The site on this target, an ABM domain-containing protein from Pseudoalteromonas, posed a problem of mixed chemistry. Hydrophobic side chains lay among acidic and basic ones, on a surface of helix, loop and strand. A binder had to cover the nonpolar parts while satisfying the charges and exposed backbone beside them.

Target sequence: MSTNYVEIATFKLANGVTEADFLEQNEHFMAYIKAQPGLLYRSVSKHADSGVYTDLVYWNTLDDAKRVQAAFEHEPVCQQFAALIDKDSLSLALTEVVAQTPCSE

Starting nanobody (VHH) sequence: QVQLQESGGGLVQAGGSLRLSCAASGTTFLIKRTGWYRQAPGKERELVASITNRGSTNYADSVKGRFTISRDNAKNTVYLQMNSLKPEDTAVYYCAVRLAFRPDYEGEYHYWGQGTQVTVSS

Modelled complex:
């Protein structure tokens, strides 16, 4: 039984990027991430008033999460997704899951 | 990955000026912050100045008012203008970059240059 990890990123979109632009590229990134070993669950939510997005990803193992983080340096789909994000606004935590309820469905 | 090349170091008299350059290549669009560090013989490496992607700057107290960090995004180059140089500014100066999309708890900087020597004579 492996220890699961959750990756939590918060960010705003880069200047001139609309939510429609972001969601379109997110579909490509979602297809990529769904194919990655160890993906358990992902959701992207938004706080409407501030325009801050939260990207929450559960991984089976720490190594699974780290492999995809490293992919931002070489995978075009990761880089295209990253280009839509205001990097100065980005905060990213990768933490060990110590308790959770099972996901429905 | 990112490679960094420093240039602009050299020998200068006290009171003089130098401009250091840090040219970045590779996945430069991932750079979140660039910093200049220095290390004098027998001392620990210390932060001199840093600049974010949007231009927010930070300086060590010992260089405030004398050094200015700036960025040319078109050239992927960060500069350190060093004015009113003192013998105690003598050190090897390193540039370093922090990448986006890495956990905040990782170290402050992910890639480092090889360094450029600055020597200030009295």

All structures and contacts here were computed, and every gain, loss or neutral effect was an estimate, with nothing measured. Residues are numbered sequentially along each chain, without an antibody numbering scheme. Each mutant was built on the current lead, the best design up to that point, and compared with it.

## Mutant 1: Y109A

Y109A, in the nanobody's CDR3, was flagged as a predicted affinity gain. Neither tyrosine nor alanine made a steady contact with the target, so the contacts did not explain the result. Removing the ring may have affected the loop's conformation. This mutant became the current lead.

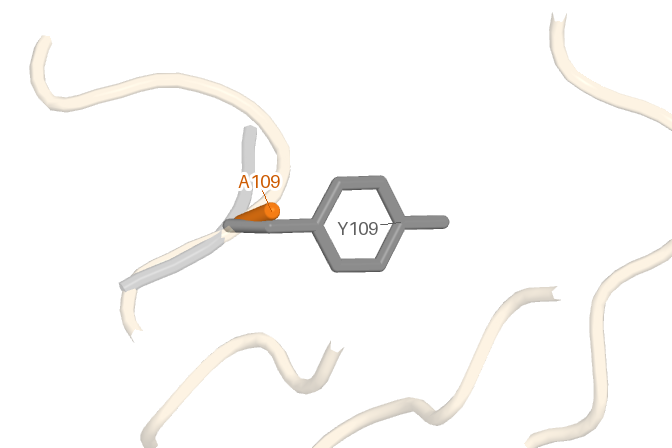
Y109A, with no target residue near enough to draw; in all close-ups the old side chain is gray, the new one orange and target residues blue. Dashes in these pictures mark polar contacts in a single prediction; the text counts only contacts that most of the models share.

## Mutant 2: D104I

Binding-wise, the CDR3 replacement D104I was predicted to be a setback. Aspartate had lain against the target's strand residues S91 and L92, hydrogen bonding to S91 and the L92 backbone. Isoleucine kept only the main-chain pairing with L92. A nonpolar side chain cannot supply hydrogen bonds, which probably accounted for the loss. D104 was retained.

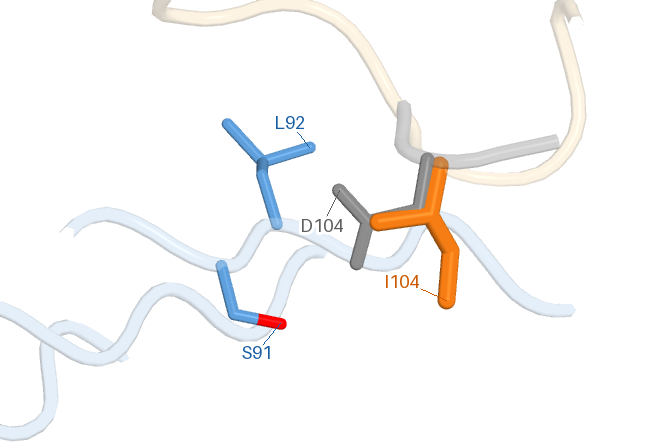
D104I beside target S91 and L92.

## Mutant 3: L30R

With L30R in CDR1, recognition of the target was expected to deteriorate sharply. Leucine had rested against the target's helical F72 and E73, whereas the arginine mutant could not be placed with confidence. Although E73 offered an opposite charge, a long, charged side chain apparently suited this spot poorly. The lead kept L30.

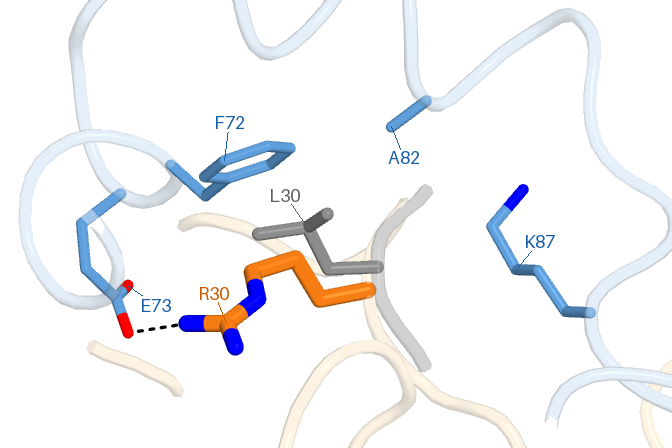
L30R near target F72, E73, A82 and K87.

## Mutant 4: F101V

F101V, in CDR3, was flagged for a large predicted loss of affinity. Phenylalanine had nestled among the target's F72, A82, I85, K87 and L90, a mostly hydrophobic pocket between helix and loop. The valine mutant had no reliable binding geometry. Valine is also nonpolar, but was probably too short to fill the space. It was dropped.

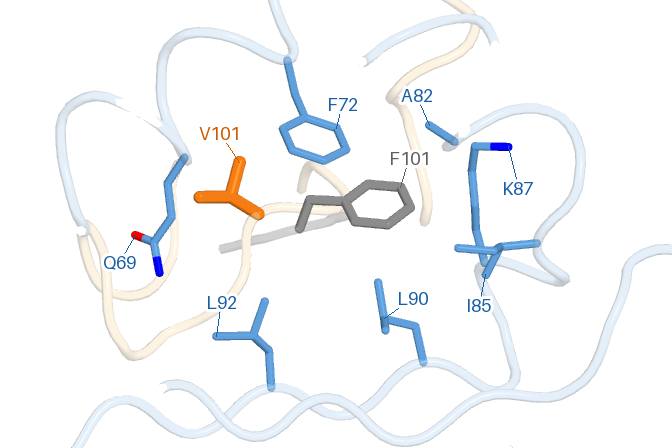
F101V laid onto the earlier design's pose, among target F72, A82, I85, K87 and L90.

## Mutant 5: F101Y

The F101Y mutant was impaired in predicted binding. Tyrosine kept the contacts with target F72, A82, I85 and L90, lost that with K87, and hydrogen bonded to the A82 backbone. The nanobody's F29 also gained a backbone hydrogen bond to K87. The new bonds may not have repaid the cost of fitting a hydroxyl into nonpolar surroundings. Phenylalanine stayed.

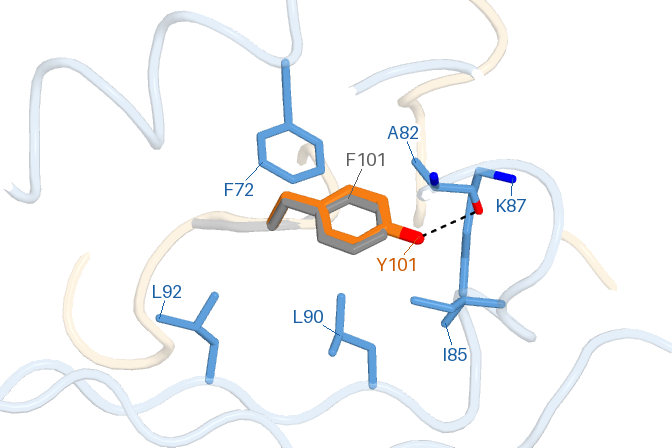
F101Y with target F72, A82, I85, K87 and L90.

## Mutant 6: D104S and Y105L

When D104S and Y105L were made together in CDR3, modelled recognition fell steeply. Serine preserved the hydrogen bonds to the target's L92 backbone, but lost the bond to S91 and the close fit against both residues. Leucine gave up tyrosine's contact with target L94, and the nanobody's T27 lost touch with E73. A weaker hold on the strand was a plausible cause, though the replacements could not be judged separately. Neither was kept.

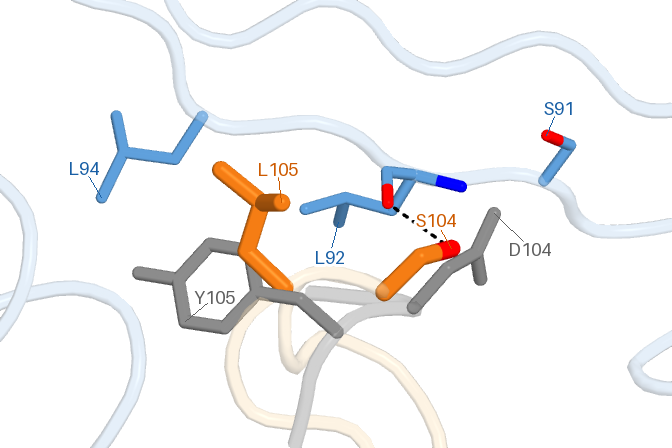
D104S and Y105L along target S91, L92 and L94.

## Mutant 7: L99R

L99R, in CDR3, was flagged as a predicted affinity loss. Leucine had only grazed the target's E73, while arginine formed a salt bridge with it and a hydrogen bond to the Q69 backbone. These added contacts did not explain the decline. The nanobody's R102 already paired with E73, so another arginine may have brought more crowding and desolvation cost than benefit. L99 remained.

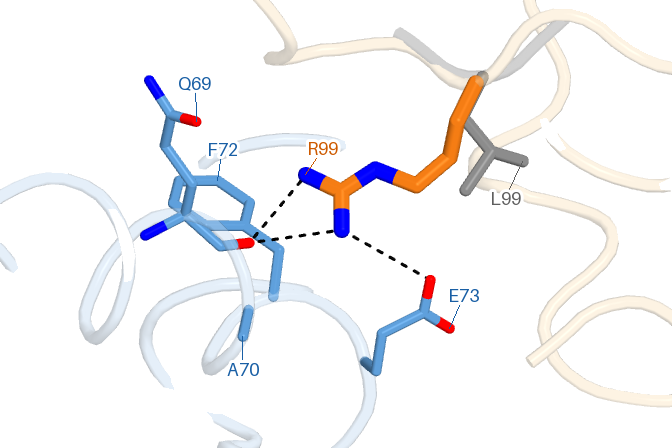
L99R near target Q69 and E73.

## Mutant 8: D104M and Y111N

In predicted binding, the CDR3 double mutant D104M with Y111N was severely impaired. Aspartate had bonded to the target's S91 and L92, while tyrosine had leaned against E73 and hydrogen bonded to it. No trustworthy complex emerged for the mutant. Methionine lacks aspartate's polar group and asparagine lacks tyrosine's reach, so either or both could have been responsible. The lead was unchanged.

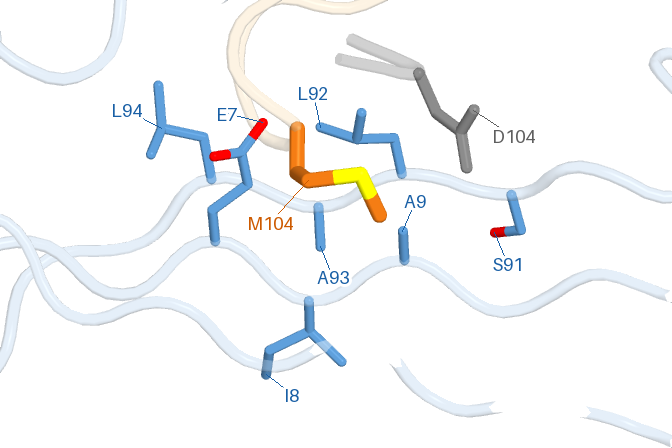
D104M laid onto the earlier design's pose, near target S91, L92, A93 and L94.

## Mutant 9: T27G and F101L

Combining T27G in CDR1 with F101L was expected to weaken recognition greatly. Threonine had touched the target's E73 and phenylalanine had occupied the pocket beside F72, but the mutant's placement was uncertain. Leucine may have filled the pocket less well than a flat ring, and glycine may have loosened CDR1. Their effects were not separated, and both were discarded.

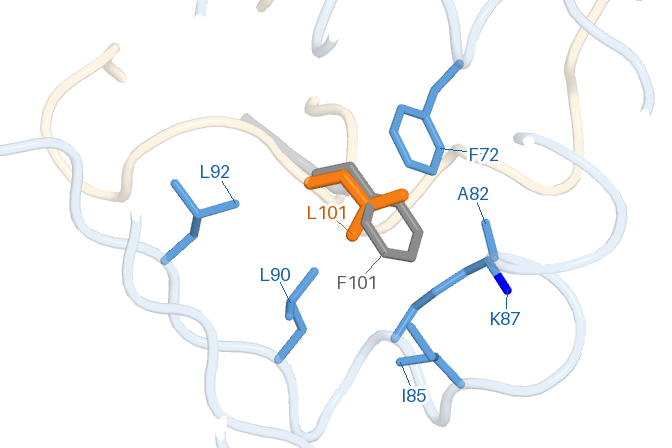
F101L among target F72, A82, I85, K87 and L90.

## Mutant 10: L30I

L30I was flagged as about neutral for predicted affinity. Isoleucine kept the contact with target E73 and lost that with F72, while the nanobody's T27 gained a hydrogen bond to the E73 backbone. Set beside L30R, this suggested that a medium-sized nonpolar side chain mattered more than the exact F72 contact. The current lead kept leucine.

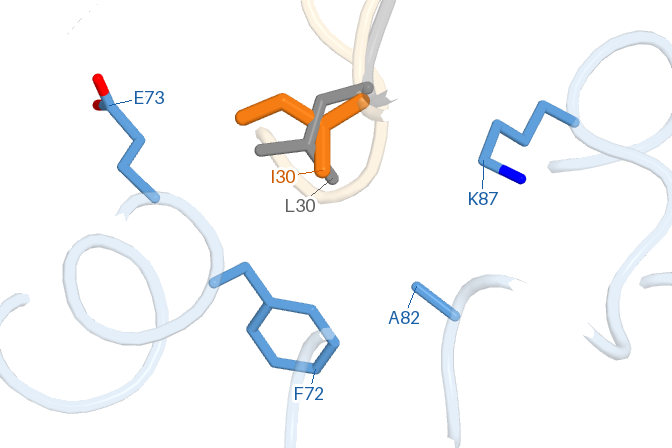
L30I beside target F72 and E73.

## Mutant 11: N53P and R102W

Binding-wise, N53P in CDR2 with R102W in CDR3 was computed to be much worse. The backbone of N53 had hydrogen bonded to the target's D88, and R102 had formed a salt bridge with E73. The mutant could not be reliably positioned. Proline has no backbone NH to donate and tryptophan has no charge, so both interactions were plausibly compromised. Neither replacement was tested alone or carried forward.

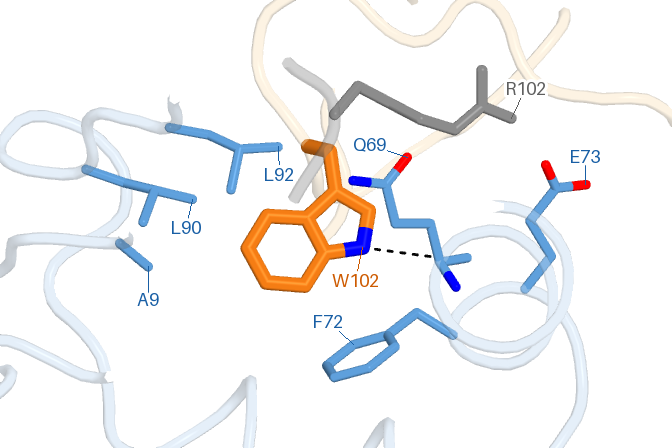
R102W near target Q69, F72, E73 and L92.

## Mutant 12: L30H and F101D

With L30H and F101D, predicted recognition deteriorated badly. Both original nanobody residues had contacted the target's F72, and the mutant yielded no dependable arrangement. Burying aspartate's charge in a hydrophobic pocket would be costly, and histidine added polarity nearby, though the share of each was unknown. The pair was set aside.

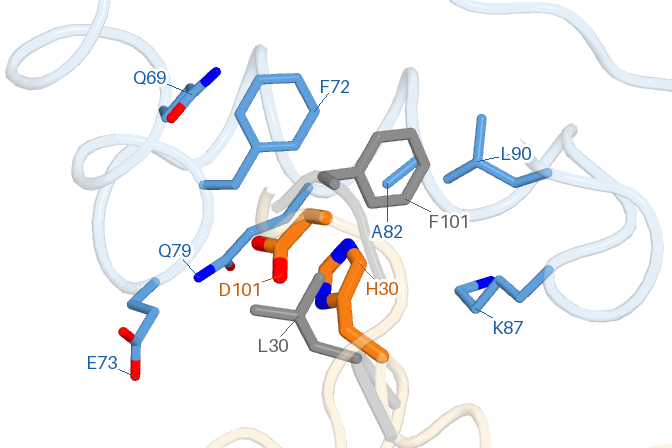
F101D and L30H laid onto the earlier design's pose, near target F72, E73, A82 and L90.

## Mutant 13: T27F and F101M

T27F with F101M was flagged for a major predicted drop in affinity. Threonine's contact with target E73 and phenylalanine's fit in the pocket gave way to an uncertain binding mode. Flexible methionine may have been a poor substitute for a rigid ring, or the added bulk at position 27 may have interfered. Neither entered the lead.

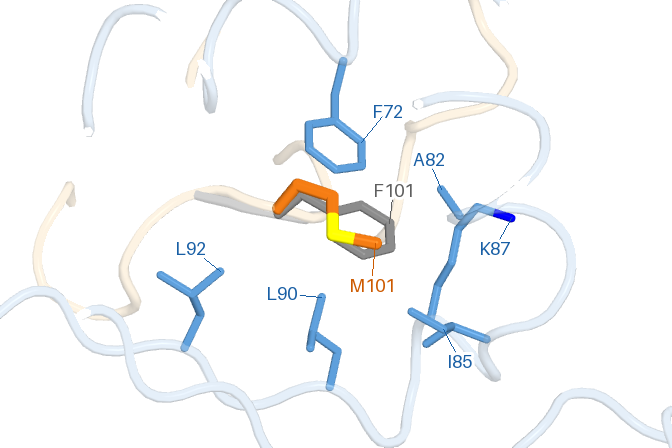
F101M among target F72, A82, I85, K87 and L90.

## Mutant 14: R54S and Y105D

The mutant carrying R54S in CDR2 and Y105D in CDR3 showed improved predicted binding. Arginine had formed salt bridges with the target's D86 and D88. Serine gave these up, but stayed against D88, kept the backbone hydrogen bond and added a side-chain one. Aspartate at 105 lost tyrosine's contact with target L94 and made no steady replacement for it.

A short hydrogen-bond donor may have suited the exposed acidic loop, although the gain could not be assigned to either replacement. The L94 contact appeared dispensable here, hinting that its loss alone did not explain mutant 6. Both replacements joined Y109A in the current lead.

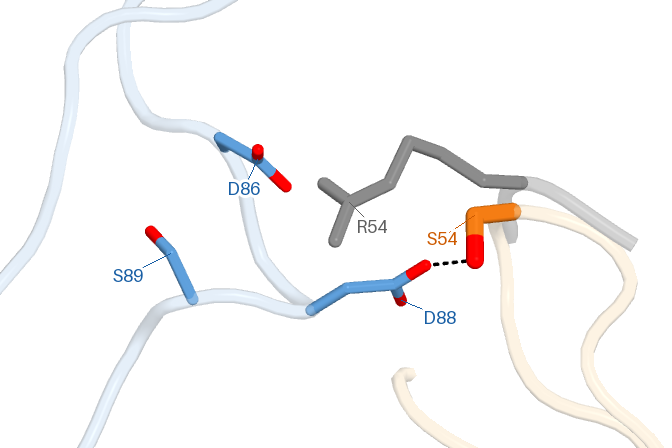
R54S beside target D86, D88 and S89.

## Mutant 15: R102Y and Y111F

Once R102Y and Y111F were made in CDR3, recognition was expected to decline. Tyrosine at 102 touched the target's Q69 and traded the E73 salt bridge for a hydrogen bond. Phenylalanine at 111, lacking the hydroxyl, lost its hydrogen bond and only brushed E73. The nanobody's L99 also lost contact with that residue. Together the changes probably left the glutamate less well satisfied, and they were not adopted.

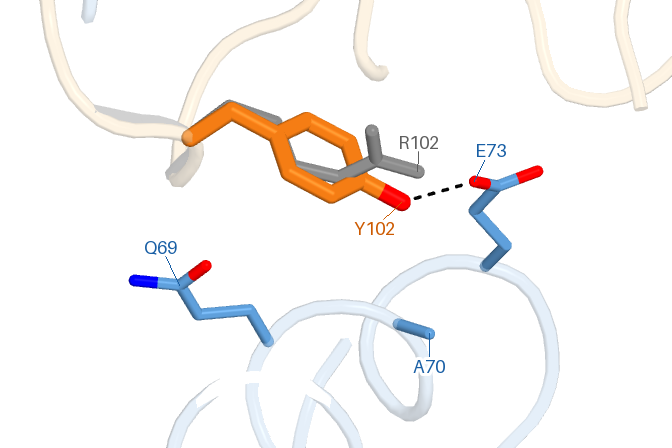
R102Y near target Q69, A70 and E73.

## Mutant 16: T52N

T52N, in CDR2, was flagged as a predicted gain in affinity. Threonine had scarcely reached the target's D88, whereas asparagine settled against it. The longer polar side chain probably improved the fit around this acidic residue. The replacement was carried forward.

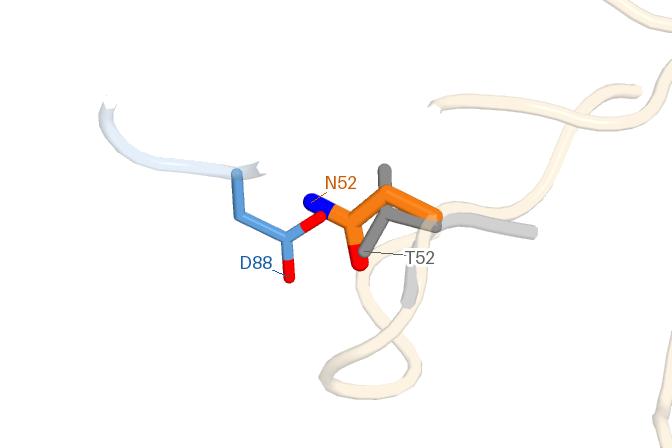
T52N beside target D88.

## The resulting design

Mutant 16 was the best design overall, carrying T52N, R54S, Y105D and Y109A. Its predicted binding was far better than the starting nanobody's, and its interface was modelled with confidence.

Final sequence: QVQLQESGGGLVQAGGSLRLSCAASGTTFLIKRTGWYRQAPGKERELVASINNSGSTNYADSVKGRFTISRDNAKNTVYLQMNSLKPEDTAVYYCAVRLAFRPDDEGEAHYWGQGTQVTVSS

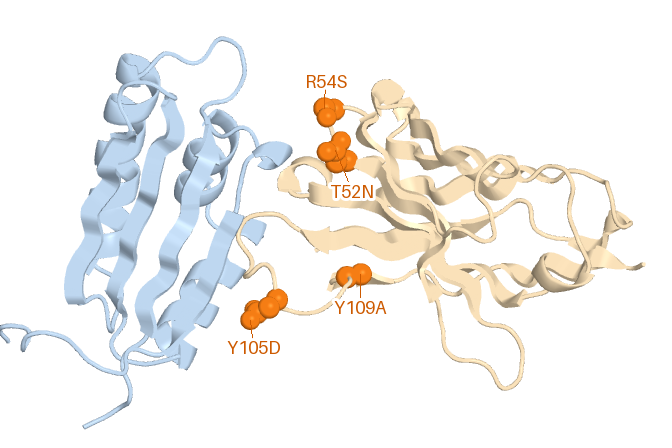
The whole final complex, with the target pale blue, the nanobody pale orange and side chains that differ from the start as orange spheres.

## What the predictions favored

The predictions favored phenylalanine at nanobody position 101, filling the target pocket of F72, A82, I85, K87 and L90. Valine and tyrosine each did worse, as did every pair that changed this residue. Nearby, position 30 accepted leucine or isoleucine but not arginine.

Around that core, the models preferred specific polar partners. Nanobody D104 suited the target strand at S91 and L92, next to P103's contacts with Q69, L92 and L94. Target E73 was best served by the positive charge of R102 and the hydroxyl-bearing ring of Y111, although these were changed only in pairs. At target D88, the favored CDR2 carried the small, neutral, polar residues N52, N53 and S54. Tyrosines at nanobody positions 105 and 109 were not needed.

The changes to avoid, on these predictions, were shrinking the ring at 101 or making it polar, putting a hydrophobic side chain at 104, stripping E73 of its polar partners, and introducing arginine at 30 or 99 merely because an acidic target residue lay close by.